Student: The target is a Chryseobacterium protein of the endonuclease/exonuclease/phosphatase family.

Target sequence: MKVLTWNIRRPKTNEKRIHEITEIISYFSADIIFLTETNTNIEFPEYLKISTIELPSHYNGIEFHAGETKTSIYSKTQLSKSIDTYDGFSSVCVEMDTEIGKLILYGSIIGFTGGRNKHFTEDLKMQKLDLQRIAQNGNLCFAGDLNISFSGYPYPSKAVQKDFRDFCEAENLEIITQDISNSVLHIVLSKKLLLGKSVKITEKPIEKRISDHNLILAEIN

Starting minibinder: MSSEEYIREIERILRELTKRFPERMLDDMAREVEEKKRKYGPGSPELRRALRDYLEFVKRAEAYLNR

A model of the two together, with the target as the first chain:
Amino acid sequence: MKVLTWNIRRPKTNEKRIHEITEIISYFSADIIFLTETNTNIEFPEYLKISTIELPSHYNGIEFHAGETKTSIYSKTQLSKSIDTYDGFSSVCVEMDTEIGKLILYGSIIGFTGGRNKHFTEDLKMQKLDLQRIAQNGNLCFAGDLNISFSGYPYPSKAVQKDFRDFCEAENLEIITQDISNSVLHIVLSKKLLLGKSVKITEKPIEKRISDHNLILAEIN
Amino acid sequence: MSSEEYIREIERILRELTKRFPERMLDDMAREVEEKKRKYGPGSPELRRALRDYLEFVKRAEAYLNR
């Protein structure tokens, strides 16, 4: 199973770099794609899409582009049941039917505009409640921009890192991307999904003009 | 739409969705509307724009919750 997550830095509806973004992503042939800071006009052939609510034209001092959304999930496999989240503008949750059973996909950006934003602490608390409810069956795949690093420079703080690690331990979740230095993009899986599996993590370097974040690919075999 | 028409429509939508809506974003948008009204006045284009943005937001949230 190949899971890809990338923050693509808010492309405009018709921006040329969208073609570069889609070509880079398509090269990996991921089974599941989690994009953050994205746009509803981004499509991949043979993928089904579910997105967070389209952002308003203006919110909290920020002008958003037409079609802009915080998070989108793309899947080659049929998506069935949409599940409500704490904040439908930042996170999206859906069931995916697989040959080995149902997965619950949770895609998110935590803190809306960053890990030191005034809303980050509340968003983290409330999204942890979402994740706790969903993780009870051991079939959670959570990915996106957590605005938390787990290696390199501690962002937003060591206290937040420890808080989220403790939460994952309590809920039998594994941050499989935690060793990527300075990354705030992560993939978190229920430990049950990793039993008898190998994990390969690739961080693809990205030119800054395309995005200020590198692309992350996880291969679970 | 006039400011009064925007306010009426926003209030109609909010009455139907109050328990299912992210309160922090509603509070932020309401504060921005009150700030524009205080700073620029009730007939200002700044207030009408803030109200238009608020209505756009609640309409999208309503559509999402009813999907």
């Amino acid at each position: 199973m190949k899971v890809l997550t990338w923050n693509i830095r808010r492309p405009k509806t018709n921006e040329k770099r969208i073609h570069e973004i889609t070509e880079i992503i398509s090269y990996f042939s991921a089974d599941i794609i989690f994009l953050t800071e994205t746009n509803t006009n981004i499509e991949f052939p043979e993928y089904l899409k579910i997105s967070t609510i389209e952002l308003p034209s203006h919110y909290n001092g920020i002008e958003f582009h037409a079609g802009e959304t915080k998070t989108s999930i793309y899947s080659k496999t049929q998506l069935s049941k949409s599940i409500d989240t704490y904040d439908g503008f930042s996170s999206v949750c859906v069931e995916m039917d697989t040959e080995i059973g149902k997965l619950i996909l949770y895609g998110s950006i935590i803190g809306f505009t960053g890990g030191r934003n005034k809303h980050f602490t509340e968003d983290l608390k409330m999204q942890k409640l979402d994740l706790q409810r969903i993780a009870q069956n051991g079939n959670l795949c959570f990915a996106g921009d957590l605005n938390i690093s787990f290696s390199g420079y501690p962002y937003p703080s060591k206290a937040v890192q420890k808080d989220f690690r403790d939460f994952c331990e309590a809920e039998n979740l594994e941050i499989i991307t935690q060793d990527i230095s300075n990354s705030v993009l992560h993939i978190v899986l229920s430990k049950k999904l990793l039993l008898g599996k190998s994990v390969k993590i690739t961080e693809k370097p990205i030119e800054k003009r395309i995005s200020d974040h590198n692309l992350i690919l996880a291969e679970i075999n | 739409m006039s400011s009064e028409e925007y306010i009426r429509e926003i209030e109609r939508i909010l009455r139907e969705l109050t328990k299912r809506f992210p309160e922090r974003m509603l509070d932020d948008m309401a504060r921005e509307v009150e700030e524009k009204k205080r700073k620029y006045g009730p007939g200002s284009p700044e207030l009408r724009r803030a109200l238009r943005d608020y209505l756009e937001f609640v309409k999208r949230a309503e559509a999402y919750l009813n999907r």

Tutor: All the structures and binding effects here come from calculation, not experiment.

Student: What happens with M25N and, in the binder's third helix, F57S and R60E?

Tutor: The variant underperforms the starting design in silico. Neither docks convincingly, so contacts cannot explain the difference. The start remains the reference, the best design so far.

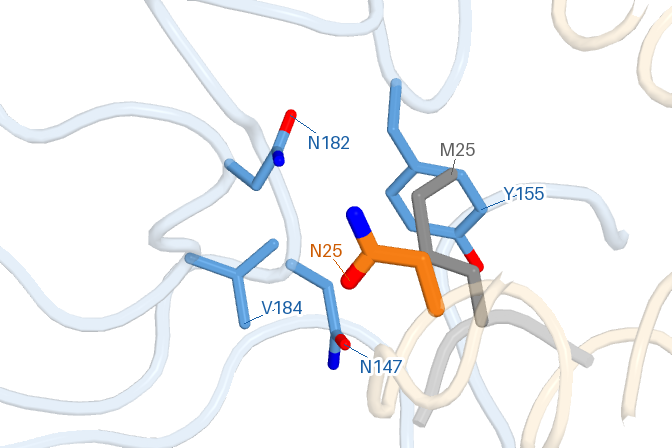
M25N near target N147, Y155, N182 and V184, with the old side chain gray, the new one orange and target residues blue. Throughout, dashed lines are the polar contacts of just the one model drawn; the text counts only contacts that most of the models share.

Student: And M25Q alone, in the second helix?

Tutor: Predicted affinity is lower. Glutamine is about as long as methionine but polar, so greasiness may matter here, though the binder's placement is still uncertain.

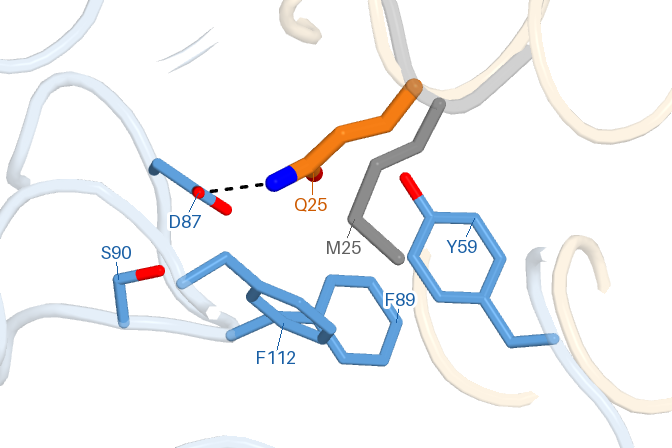
M25Q with target Y59, F89 and F112.

Student: What about E23Y and G43D in the loops, with E62R in the third helix?

Tutor: This variant is superior by the score and becomes the reference. A credible binding mode appears, with binder Y23 lying against target I53, Y86, D87, G88 and F89. An aromatic ring plausibly suits that partly hydrophobic patch better than glutamate. Binder D43 and R62 make no lasting contact, but with three simultaneous mutations the credit is unassigned.

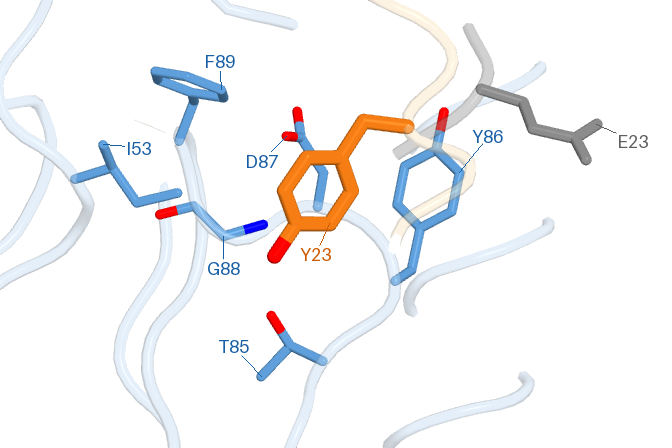
E23Y with target I53 and Y86 through F89.

Student: How do Y23K, D28Q and R67A fare together?

Tutor: They underperform in silico, and the docking becomes unreliable. The binder gives up the Y23 ring, the aspartate that hydrogen-bonds to target Y59 and H119, and the terminal arginine that hydrogen-bonds to target S82. Any of these losses could be responsible.

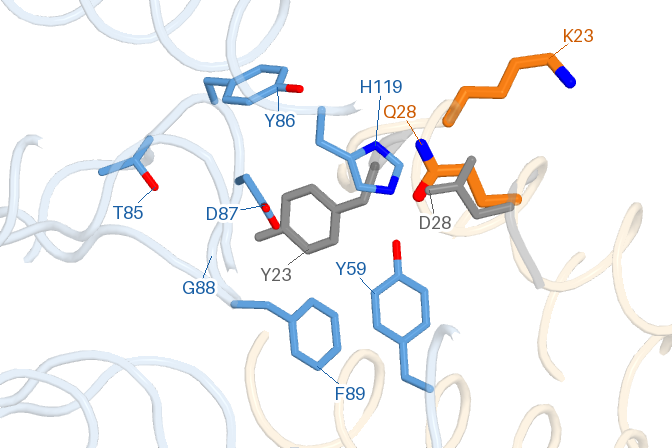
Y23K and D28Q with target Y59, Y86, F89 and H119.

Student: What does M25A do?

Tutor: Predicted affinity is far lower, with no dependable placement. In the reference, binder M25 nestles against target Y59, F89 and F112. Alanine is probably too short to fill that aromatic cluster. Given the glutamine result, the position seems to need both length and hydrophobicity.

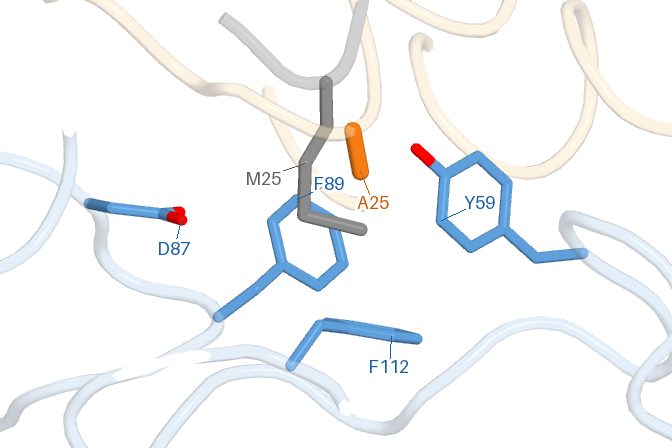
M25A with target Y59, F89 and F112.

Student: Suppose we combine E32R, E56R and R67K?

Tutor: That is far inferior by the score, and the binding mode is no longer clear. In the reference, binder E32 only grazes target H58 and N60, while E56 rests on target P56 and hydrogen-bonds to target S57. Lysine at 67 keeps the charge but may not reproduce arginine's bond to target S82. The effects cannot be separated.

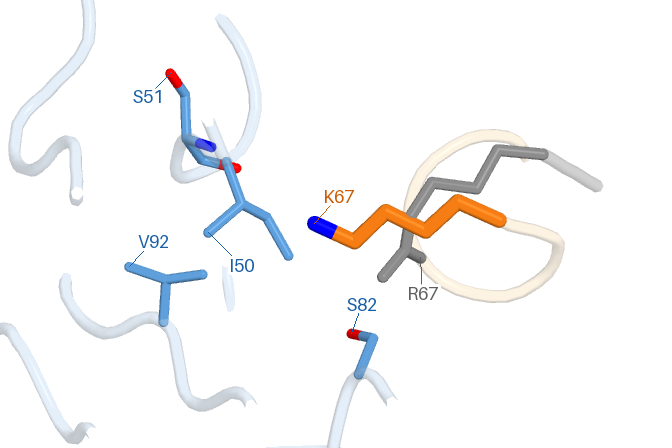
R67K with target I50, S51, S82 and V92.

Student: And R60E by itself?

Tutor: It underperforms badly in silico and has no trustworthy docked position. Binder R60 forms a salt bridge with target E54 and a hydrogen bond to the backbone of target L55. Glutamate can supply neither, and would likely repel E54.

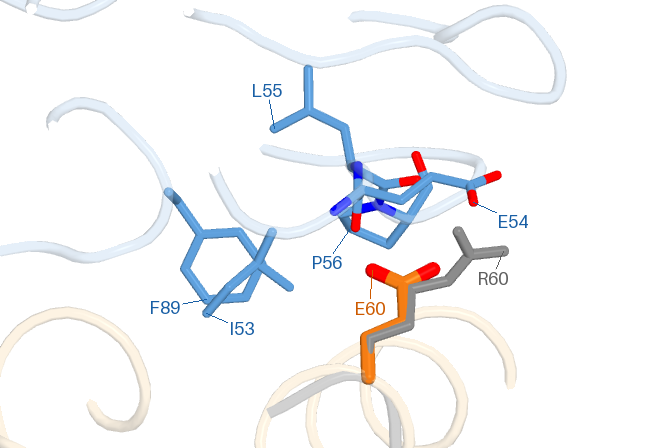
R60E with target E54, L55 and P56.

Student: What comes of E56Q?

Tutor: Predicted affinity is about the same, so the reference stays. Glutamine only brushes target P56 and S57, losing glutamate's hydrogen bonds, while binder Y64 gains contact with target G88. Those bonds appear dispensable.

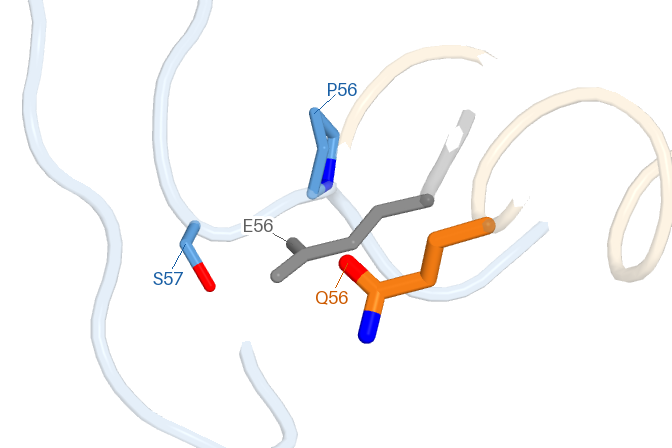
E56Q with target P56 and S57.

Student: How about Y64H, late in the third helix?

Tutor: By the score it is inferior, and its placement is doubtful. Binder Y64 leans on target I53, and the smaller, more polar histidine probably covers that hydrophobic side chain less well.

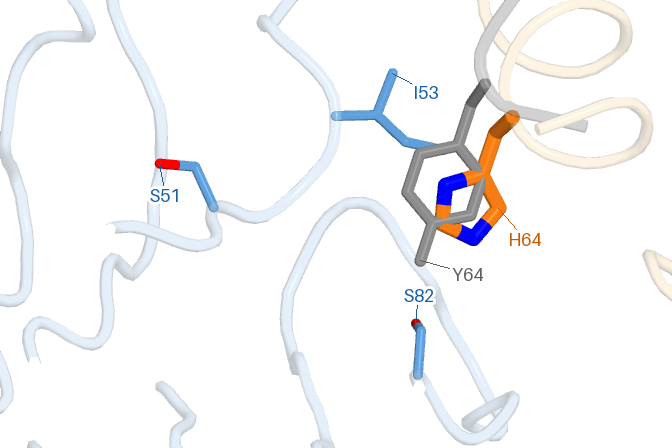
Y64H with target S51, I53 and S82.

Student: And M29F, in the second helix?

Tutor: It performs about equally in silico and is not kept. Phenylalanine retains methionine's contact with target Y59 and adds target P56. However, binder Y23 loses touch with target I53 and Y86, and binder R31 approaches the like-charged target K118. The gains and losses may cancel.

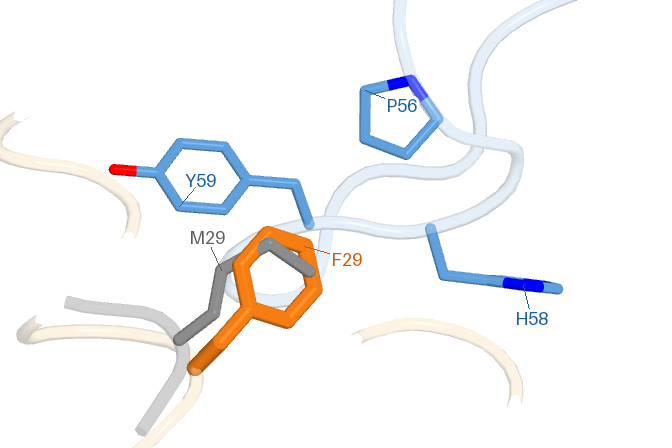
M29F with target P56, H58 and Y59.

Student: What does R67Q do?

Tutor: Predicted affinity is lower, and the docking turns uncertain. Glutamine can form hydrogen bonds, but it is shorter and uncharged, so it may fail to reach target S82 as arginine does.

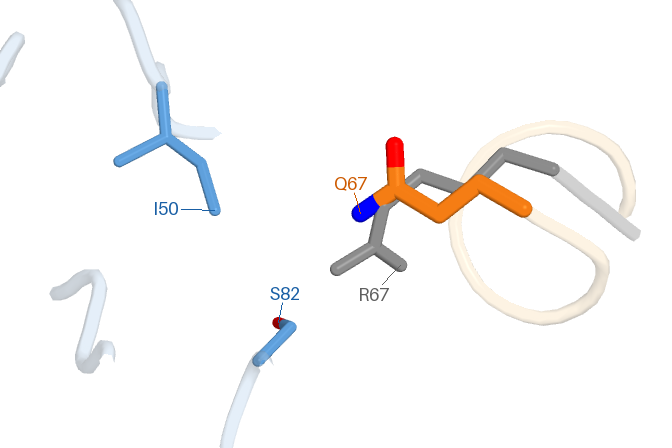
R67Q with target I50 and S82.

Student: What about E56K?

Tutor: It outperforms the reference in silico and replaces it. Lysine makes no persistent target contact, so the bonds to target S57 go. Elsewhere, binder M25 and M29 gain target P56, and binder F57 gains target L55. Binder M29 leaves target Y59, and hydrogen bonds from binder D28 to target H119 and binder D53 to target H58 disappear.

The benefit may come from this resettling onto hydrophobic surface. Removing the acid is not enough, since glutamine changed little. Nor is positive charge a proven rule, as arginine here was part of a far inferior combination.

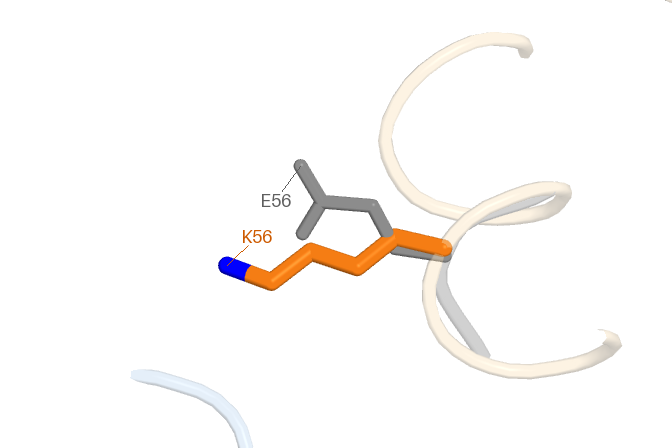
E56K, with no target residue close enough to draw.

Student: And P22N, in the loop before the second helix?

Tutor: Predicted affinity is higher, making this the reference. Proline had no stable contact and asparagine merely skims target Y86, which explains little. A more flexible backbone might help neighboring binder Y23 settle.

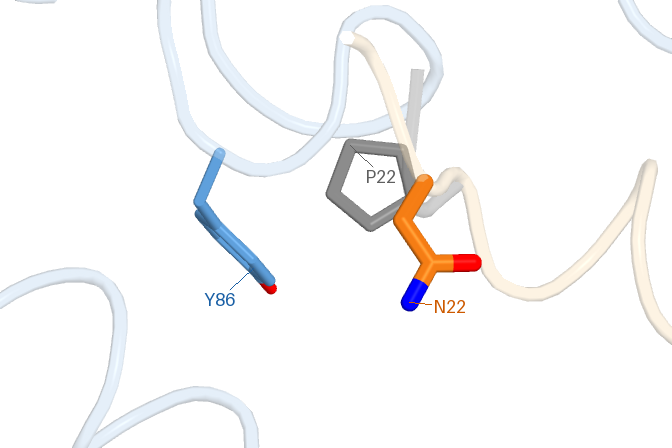
P22N with target Y86.

Student: How does R15E, in the first helix, do with E32M and K36M in the second?

Tutor: The variant is far inferior by the score. None of the original residues holds the target steadily, and of the replacements only M32 does, against target H58 and Y59. Binder M29 trades target P56 for F89, and binder Y64 and R67 gain target T52 and S82, respectively. But binder Y23 loses target I53 and binder M25 loses target F112, so the new contacts may come at the expense of central ones.

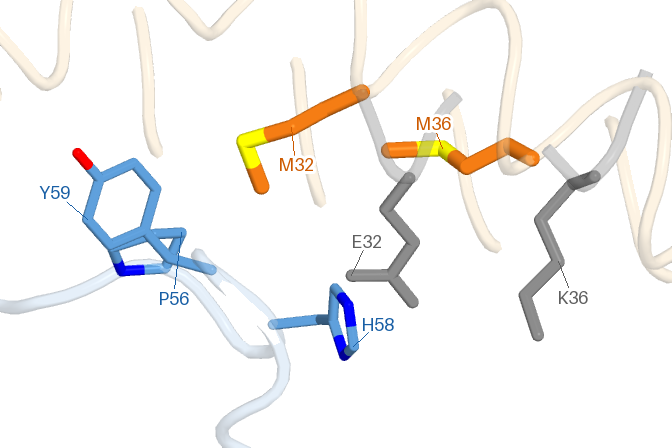
E32M and K36M with target P56, H58 and Y59.

Student: What happens with F57M?

Tutor: It is superior by the score and is carried forward. Methionine keeps phenylalanine's contacts with target P56 and F89 but lets go of L55. Binder R60 now hydrogen-bonds to that leucine's backbone and binder Y64 reaches target T52, although binder R67 loses a bond to the backbone of target S51. A slimmer, flexible hydrophobic side chain may let the third helix sit more comfortably.

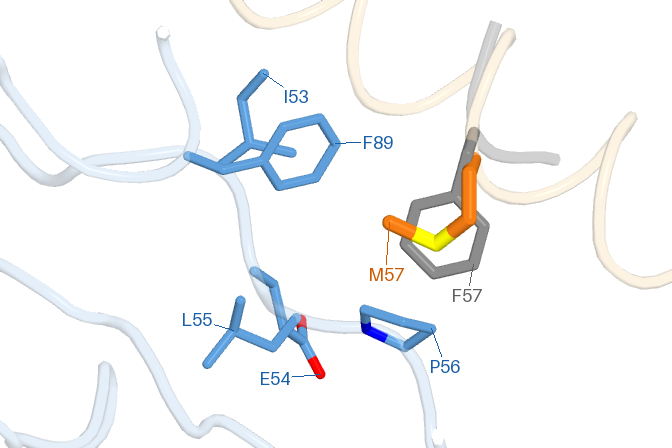
F57M with target L55, P56 and F89.

Student: And E32M on its own?

Tutor: Predicted affinity is much lower, with no reliable docking. Binder E32 has no regular target partner in the reference, so contacts do not explain this. Methionine and, earlier, arginine both appear in poorly ranked variants, perhaps because the glutamate supports the binder's own helix.

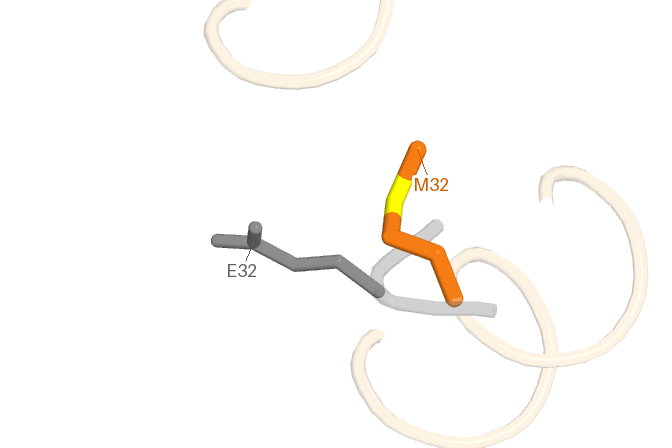
E32M, with no target residue close enough to draw.

Student: What about K36M on its own?

Tutor: It underperforms by a wide margin in silico, and its placement is unresolved. Binder K36 also lacks a lasting target contact, so the cause is unclear. It sits one helical turn from binder E32, and the two could form a stabilizing charge pair.

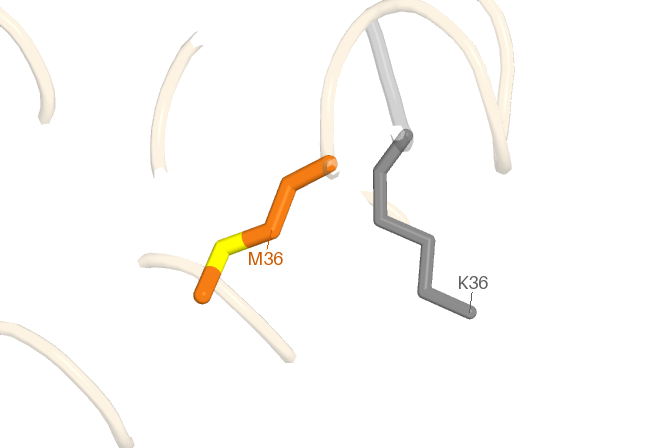
K36M, with no target residue close enough to draw.

Student: Which design is best overall?

Tutor: The one carrying P22N, E23Y, G43D, E56K, F57M and E62R. It is far superior to the start by the score, and its interface is predicted with confidence.

Final sequence: MSSEEYIREIERILRELTKRFNYRMLDDMAREVEEKKRKYGPDSPELRRALRDYLKMVKRARAYLNR

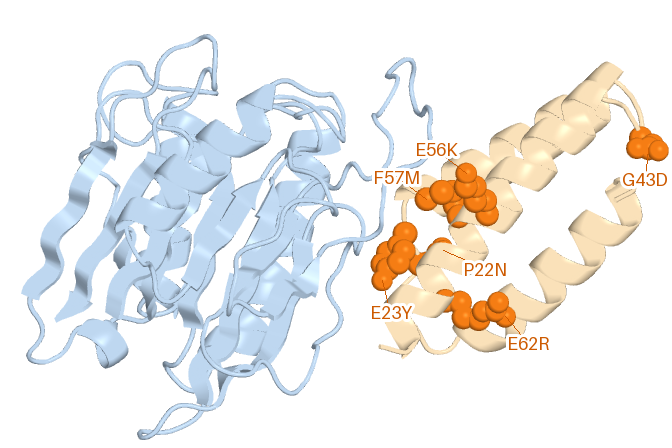
The final complex, with the target pale blue, the binder pale orange and side chains that differ from the start as orange spheres.

Student: So what does this target want from a binder?

Tutor: The predictions favor a hydrophobic center over target P56, Y59, F89 and F112. Binder M25 touches all four and seems to need a long, nonpolar side chain. Binder L26 adds contact with F89 and M29 with P56, while position 57 meets both and prefers methionine to phenylalanine. Binder tyrosines at 23 and 64 cover target I53 and G88, with Y23 extending to target Y86 and F89.

Around that center, the predictions favor arginine at binder position 60 for target E54 and the nearby backbone, and at 67 for target I50 and S82. Binder R20 and R24 form salt bridges with target D84 and D123, and binder D28 hydrogen-bonds to target Y59, though none of those three is tested alone. Lysine at binder position 56 and asparagine at 22 help, apparently indirectly.

The predictions argue against a small or polar residue at binder position 25, an acid at 60, histidine at 64 and glutamine at 67. They also disfavor replacing binder E32 or K36 with methionine, even though neither holds the target directly.